The target was RimM, a bacterial ribosome maturation factor, from an Acidobacteriota bacterium. The sequence used may represent a single domain of the protein.

Target sequence: MAAEPLPRFSRSAIRHLPFMRIAVGIIRKAHGVRGEASVEPWTDSAERFAELEEVTLVSPDESSTRNMRIESTREHLGRALVKFAGIDRPEDVQTLQGWTVEIPEEEARELEEGEYFLHDLVGLTLFDANGNERGVVKDVIEGSGGLLLQVQRTDGKTFELPFAAELCTEIDLHKKRMTVTLPEGLDDLDAVE

Starting sequence of the 63-residue minibinder: MRLVDATVYRRRDGSFFVEFESGRVIEVSRRLLRQMVPDPRLLRLAIENDPDEPVPVRVRDPR

In silico complex, binder last:
């Protein structure tokens, strides 16, 4: 009896590098008189910085951090000229020379459609198409056919749900919920007391 | 100058994460990565590896 290959699923999840901010550039000097910082980007273009609204500045020895809001960014000669809120004088920028501009890992990654971070999937509440709660994602496990969501039902039993588009039809990370289509009996077949 | 041990992770968008032994991680372009990794065999391995698979390298810290 020959087994048919399983179709490829469009859902995927990726692991974070744990506990990390990602440095995307370094402050080199003050620019002009209004407190713009000349930032050397470590990516291909200064346009990376135009997407950023809030960043963490980290001192060269990593002993100090400052959370900063970016008011504006413009490109100049391959550098990003960044105006931080509250930094209005070139002397203030000079105190930040050598500090790195850092963002959370999830802001540094580009996610494709249907791709999610593992930590964003943990804790989602599953609802079926009728609006009935079917459980909460407790973990994401790697199985032989791809990723499996370990789901705990309200009665405490667990089952595994393949992380696949035909089963996980809507994901709303803001509301922390996922709409699922469970094949008949799937949550009972795999449930462990 | 000085080379340090690090691990490179290729990203699907064409950028790279470089994790230093201290745990610090930076995001770099392919162009900067080429400047950071002098060994051409390790550079090729890092660039051609599967996304998110670690490649040990020795690098120049761009700071």
């Amino acid at each position: 009896m020959a087994a048919e290959p399983l179709p490829r699923f469009s859902r995927s999840a990726i692991r974070h590098l744990p506990f990390m901010r990602i440095a995307v550039g370094i402050i080199r000097k003050a620019h002009g008189v209004r407190g713009e910082a000349s930032v050397e980007p470590w990516t291909d273009s200064a346009e990376r910085f135009a997407e950023l609204e809030e960043v963490t500045l980290v001192s060269p020895d990593e002993s100090s951090t400052r959370n900063m809001r970016i008011e504006s960014t413009r490109e100049h000669l391959g550098r990003a000229l960044v105006k931080f809120a509250g930094i209005d004088r070139p002397e203030d920028v000079q105190t930040l020379q050598g500090w790195t501009v850092e963002i959370p890992e999830e802001e540094a990654r580009e996610l494709e459609e249907g791709e999610y971070f593992l930590h964003d999937l943990v804790g989602l509440t599953l609802f079926d198409a009728n609006g009935n709660e079917r459980g909460v994602v407790k973990d994401v496990i790697e199985g032989s056919g791809g990723l499996l969501l370990q789901v705990q039902r309200t009665d405490g039993k667990t089952f595994e749900l393949p992380f696949a588009a035909e089963l996980c039809t809507e994901i709303d990370l803001h509301k922390k919920r996922m709409t699922v289509t469970l094949p008949e009996g799937l949550d009972d077949l795999d449930a462990v007391e | 100058m000085r080379l340090v041990d690090a691990t490179v992770y290729r990203r699907r968008d064409g950028s790279f994460f470089v994790e230093f032994e201290s745990g610090r991680v930076i995001e770099v372009s392919r162009r900067l990565l080429r400047q950071m990794v002098p060994d051409p065999r390790l550079l090729r391995l890092a660039i051609e590896n599967d996304p998110d698979e670690p490649v040990p390298v020795r690098v120049r810290d761009p700071r």

The site on the target comprised strand residues, including I22, A23, T100 and E102, and loop residues such as F19, W42, D44 and E62, with R48 contributed by a helix. None of the binders was made or assayed, and all structures and outcomes are computational predictions. Each step was compared with the reference, the best design up to that point. The first reference was the starting design, which could not be placed reliably on the target.

## Step 1: F17H+L32Y

The predicted effect of F17H+L32Y was negative. These substitutions put more polar side chains at hydrophobic positions in the binder's second strand and first helix. Neither design had a dependable binding mode, so contacts could not explain the decline, and the starting design was kept.

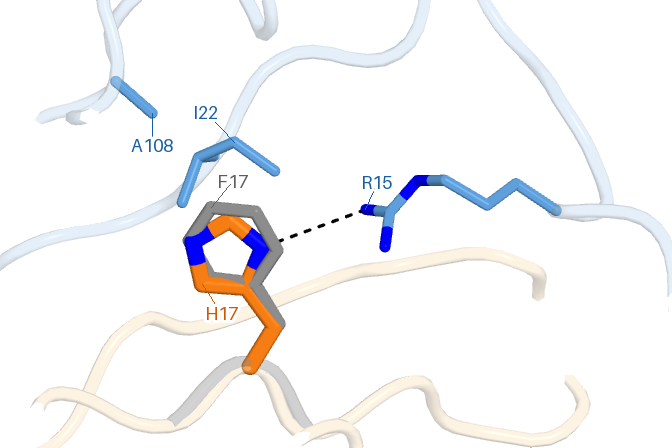
F17H near target R15, I22 and A108, with the old binder laid onto the new pose; the old side chain is gray, the new one orange and the target residues blue. Each close-up shows one of several predicted models, with close polar atoms joined by dashes; the text goes by what most predictions agree on, which may be fewer bonds.

## Step 2: R31Y+R63E

R31Y+R63E was expected to reduce affinity and was discarded. It removed a positive charge from the binder's first helix and reversed another at its C-terminus. The binder's placement remained uncertain, leaving no structural explanation.

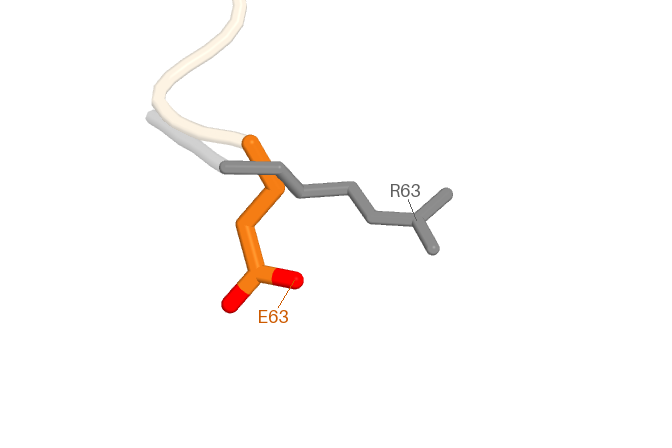
R63E, with the old binder laid onto the new pose and no target residue near enough to draw.

## Step 3: D13S+R24Q

D13S+R24Q was expected to enhance affinity greatly, and the variant became the reference. The binder now took up a well-defined position. Its loop residue S13 rested against target E110, while Q24, in its third strand, lay against target E62 and hydrogen-bonded to target T100 and E102.

Removing the aspartate may have relieved repulsion from target E110, and the glutamine amide, which can both donate and accept hydrogen bonds, plausibly suited its polar surroundings. The separate contributions were not resolved.

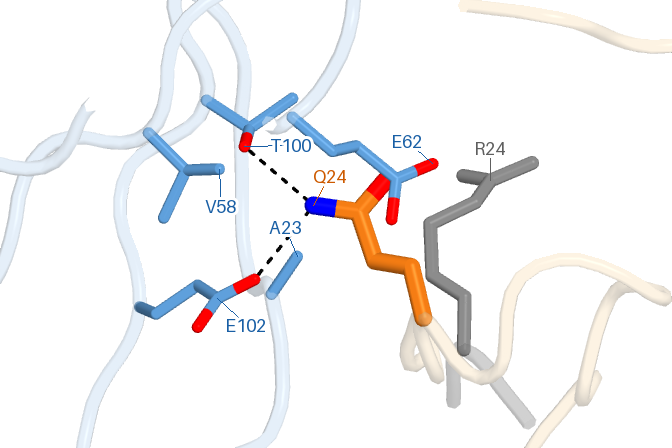
R24Q among target A23, V58, E62, T100 and E102.

## Step 4: V25F+S29L+R63T

V25F+S29L+R63T had a strongly negative predicted effect and was rejected. In the reference, binder V25 sat against target F19 and I22 and made a main-chain hydrogen bond with A23. Binder S29 bonded to the backbone of target W42, touched T43 and hydrogen-bonded to D44. Binder R63 reached target R28 through a backbone hydrogen bond, lay on W42 and formed a salt bridge with E62.

The variant could no longer be positioned with confidence. Added bulk at binder positions 25 and 29, or the loss of polar side-chain interactions, could have been responsible.

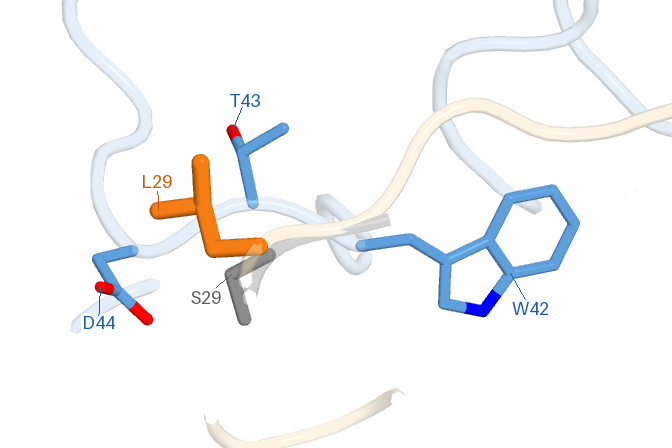
S29L near target W42, T43 and D44, with the variant laid onto the earlier pose.

## Step 5: Q24A+I26V

Q24A+I26V was expected to reduce affinity sharply, so the reference stood. Alanine could not make the glutamine's hydrogen bonds to target T100 and E102, and only grazed E62. Binder V26 still met target A23 and W42, as isoleucine had. Elsewhere, binder S22 and R63 lost their hydrogen bonds to target E62 and R28, respectively. The contacts pointed to the missing amide as the likelier cause, without isolating it.

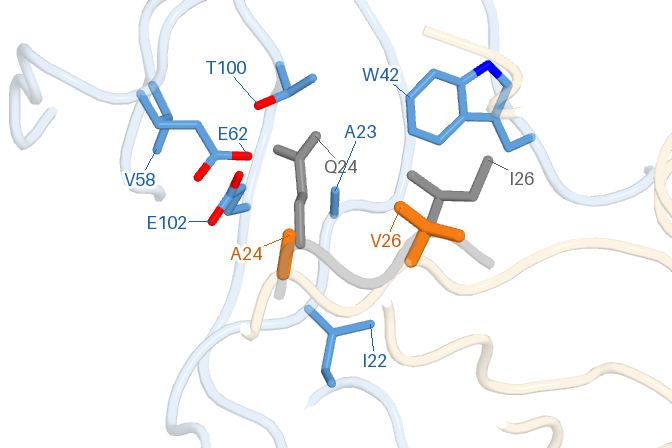
Q24A+I26V with target A23, W42, E62, T100 and E102.

## Step 6: S15T+E19Q+D50P

For S15T+E19Q+D50P the predicted effect was positive, and all three substitutions entered the reference. Binder positions 15 and 50 had no persistent contact with the target before or after, and position 19 lost a marginal one with target F19. Binder P62, however, newly settled against target W42. These contacts did not readily explain the gain. An effect on the binder's own fold was possible, since threonine favors strands and proline stiffens loops.

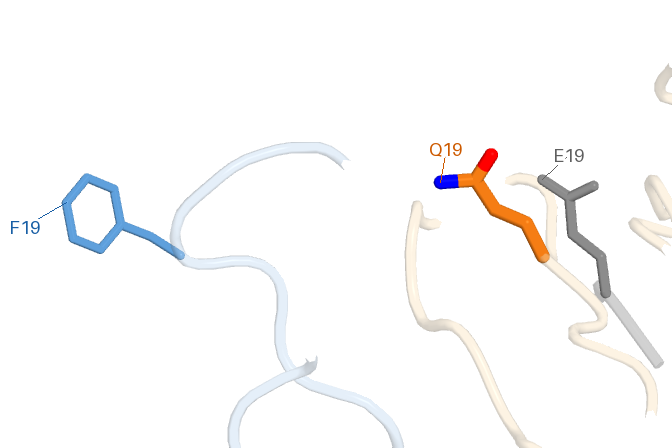
E19Q beside target F19.

## Step 7: E27F+R63V

The predicted effect of E27F+R63V was strongly negative, and the pair was dropped. Binder E27 had formed a salt bridge with target R48. Phenylalanine lost it, while keeping the main-chain bond to target A23 and the contact with T43, and adding contacts with V24 and E112. Binder V63 touched target I26 and W42 but lacked the arginine's links to R28 and E62.

The binder shifted, and its R11 paired with target E105 and E112. The new interactions apparently did not make up for the original polar ones.

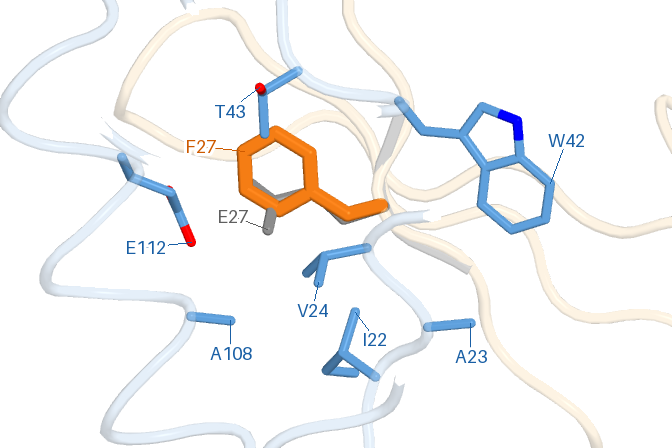
E27F near target A23, V24, T43 and E112, with the old binder laid onto the new pose.

## Step 8: R31Y+D52E

A large reduction in affinity was expected from R31Y+D52E, which was not retained. Binder R31 had formed a salt bridge with target D44, whereas tyrosine found no lasting partner. Binder E52 brushed target I14 and H16, where aspartate had made no stable contact. The binder also moved, and its S29 lost the hydrogen bond to target D44. Depriving that carboxylate of its polar partners may have accounted for the decline.

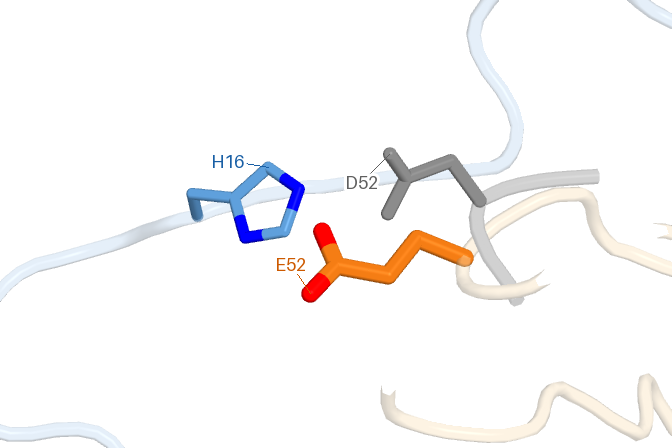
D52E near target H16, with the old binder laid onto the new pose.

## Step 9: F17Y+Q24L

F17Y+Q24L had a negative predicted effect, leaving the reference unchanged. Binder Y17 preserved the phenylalanine's contact with target I22 and added a hydrogen bond to the backbone of A108. Binder L24, lacking a polar group, gave up the bonds to target T100 and E102 and only skimmed the surface. Binder S29 and R31 also lost their polar links to target D44. These losses probably outweighed any benefit from the tyrosine hydroxyl.

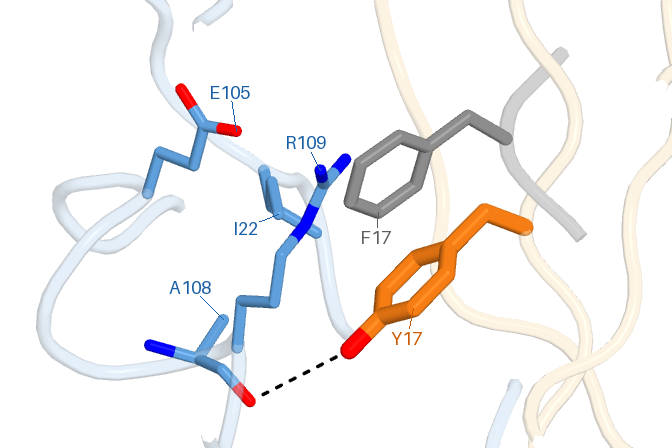
F17Y with target I22, E105, A108 and R109.

## Step 10: E27L+R63M

E27L+R63M was expected to reduce affinity and was set aside. Like phenylalanine before it, binder L27 gained contacts with target V24 and E112 at the cost of the salt bridge to R48. Binder M63 kept the interactions with target R28 and W42 and touched I26, but could not pair with E62. The pose again moved, reinforcing the inference that charge served these positions better than added hydrophobic surface.

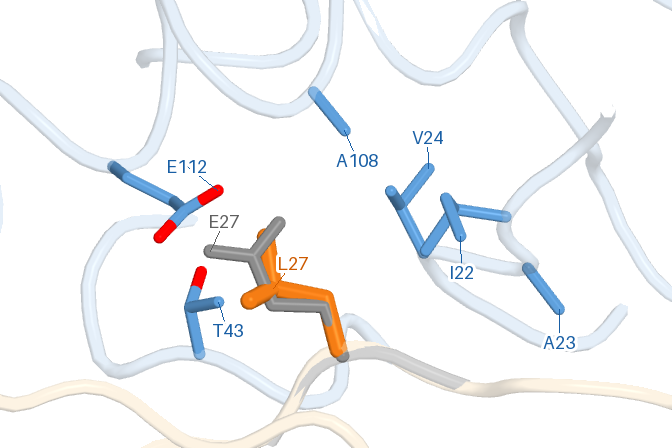
E27L near target A23, V24, T43 and E112, with the old binder laid onto the new pose.

## Step 11: I26M+E27D+P62V

With I26M+E27D+P62V the predicted effect was strongly negative, and none of the substitutions was kept. Binder D27 retained the negative charge but no longer paired with target R48, and lay near the similarly charged target E112. Binder M26 lost contact with target A23, and binder V62 with target W42. As the pose shifted, binder S29 and R31 lost their polar links to target D44. Aspartate may have been too short to replace glutamate, although the accompanying substitutions confounded that reading.

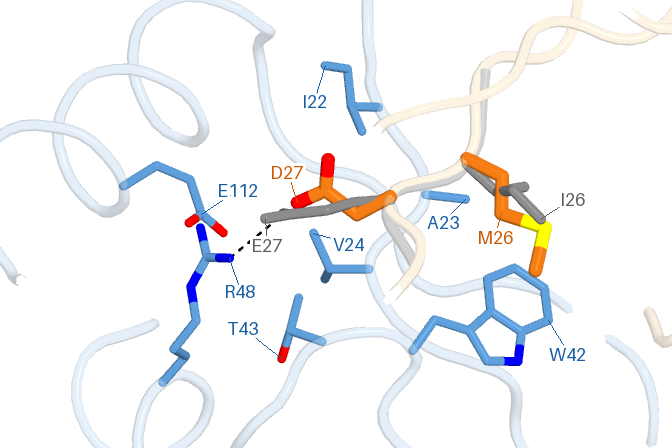
I26M+E27D near target A23, W42, R48 and E112, with the old binder laid onto the new pose.

## Step 12: R11Q+F17L

R11Q+F17L was expected to enhance affinity and was carried into the reference. Binder R11 had only skirted target A108, R109 and E110, whereas glutamine settled against R109. Binder L17 kept the contact with target I22 and also reached F19. New salt bridges joined binder R12 to target E115 and binder D52 to target R109.

Removing a positive charge beside target R109 may have eased repulsion, and leucine may have fitted the hydrophobic patch better than a flat ring. Neither substitution was examined alone.

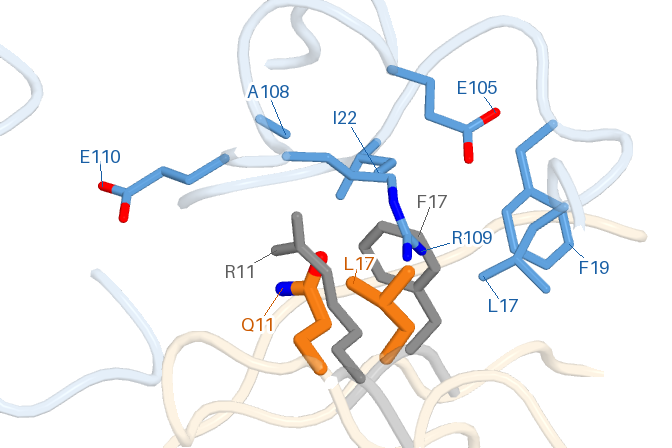
R11Q+F17L with target F19, I22, A108, R109 and E110.

## Step 13: Q24M+S29T+R31S

Q24M+S29T+R31S had a large negative predicted effect and was discarded. Binder M24 lay against target W42, E62 and T100 without the glutamine's hydrogen bonds. Binder T29 maintained the serine's contacts and also touched target D44, but binder S31 lost the salt bridge to that residue. Binder V28 also parted from target W42. Once more, packing seemed a poor replacement for matched polar groups.

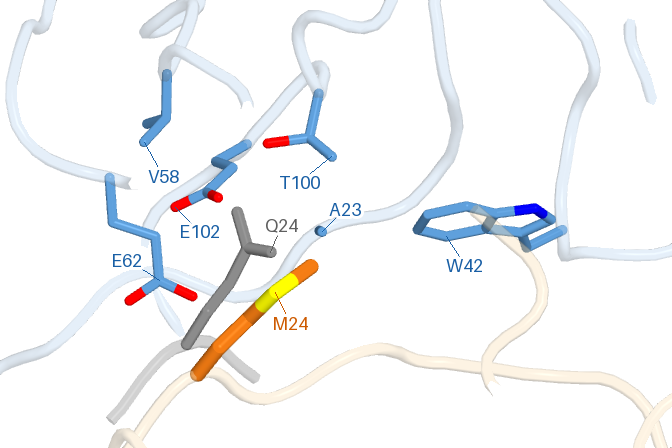
Q24M among target W42, E62, T100 and E102.

## Step 14: Q11A+V28H

Q11A+V28H was expected to reduce affinity substantially, and the reference was retained. Alanine removed the glutamine's contact with target R109. Binder H28 still met target W42, although a larger, more polar ring may have suited the tryptophan less well than valine. Binder Q24 also lost contact with target A23, and binder R63 its backbone hydrogen bond to target R28.

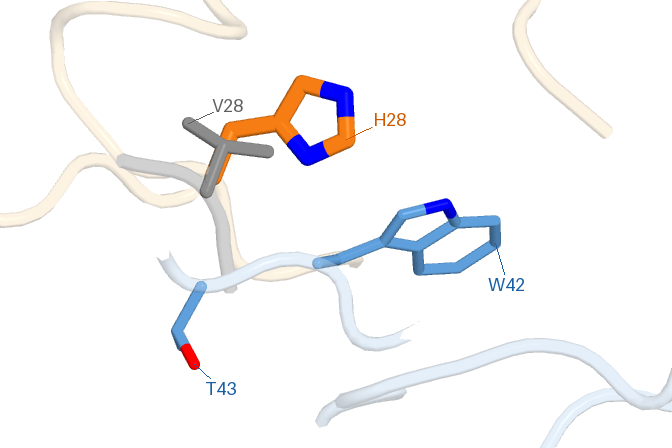
V28H beside target W42 and T43.

## Step 15: D52L+R63I

The predicted effect of D52L+R63I was strongly negative, and the variant was rejected. Hydrophobic side chains replaced the binder residues that had formed salt bridges with target R109 and E62, respectively, and no reliable binding mode remained. These loop charges may have helped to hold the binder in place.

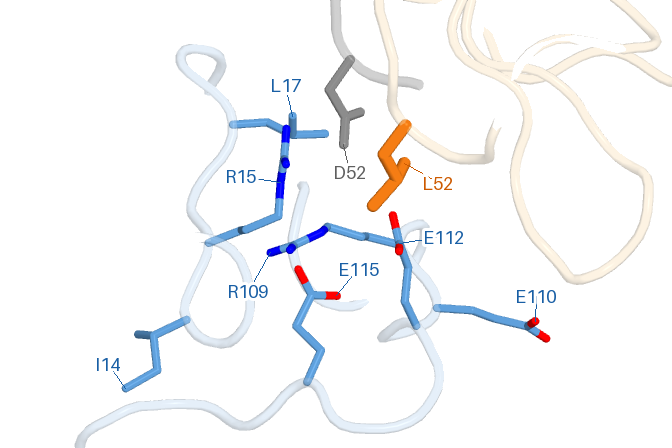
D52L with target I14, R15, R109 and E115.

## Step 16: Y9H+V25D

Y9H+V25D was expected to reduce affinity greatly and was not adopted. Binder Y9 had covered target L17 and F19, and binder V25 had rested on target F19 and I22. The variant could not be placed with confidence. Burying an aspartate against this nonpolar patch would probably be costly, and histidine offered less hydrophobic surface than tyrosine.

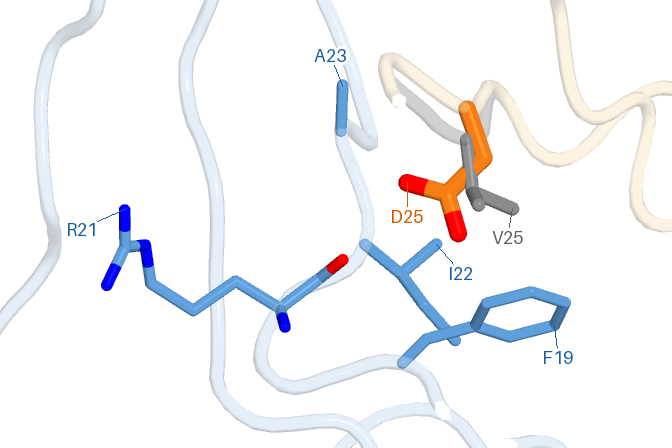
V25D near target F19, R21, I22 and A23, with the variant laid onto the earlier pose.

## The resulting design

The best design was the reference from step 12, carrying R11Q+D13S+S15T+F17L+E19Q+R24Q+D50P. Its interface was confidently modelled, and its predicted improvement over the start was large.

Final sequence: MRLVDATVYRQRSGTFLVQFESGQVIEVSRRLLRQMVPDPRLLRLAIENPPDEPVPVRVRDPR

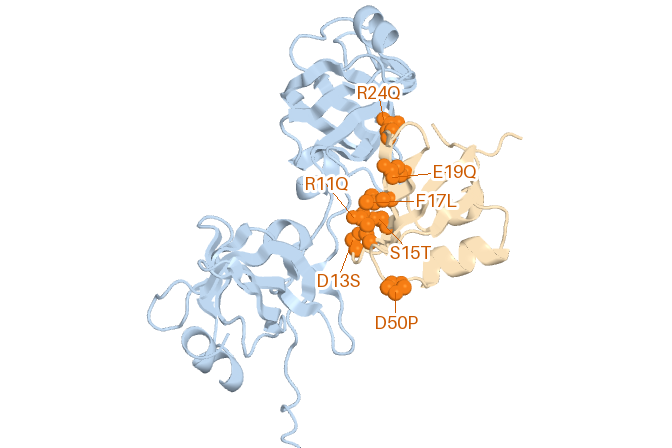
The whole final complex, with the target pale blue, the binder pale orange and side chains that differ from the start as orange spheres.

The predictions favored a binder whose third strand paired with the target backbone at A23, with binder S29 extending the main-chain bonding to target W42. Hydrophobic side chains flanked this pairing: binder Y9, L17 and V25 covered the target's L17, F19 and I22 patch, while binder I26, V28, L32 and P62 gathered around target W42.

Around this core, the favored design had glutamine at binder position 24 for target T100 and E102, and a neutral glutamine at position 11 beside target R109. Complementary charges completed the interface, with binder R12, E27, R31, D52 and R63 facing target E115, R48, D44, R109 and E62, respectively.

Because substitutions always came in groups, these preferences remained inferences. Within that limit, the predictions argued against nonpolar replacements for binder Q24, shortening binder E27, trading salt bridges for hydrophobic contact, and placing bulky or charged side chains at binder position 25.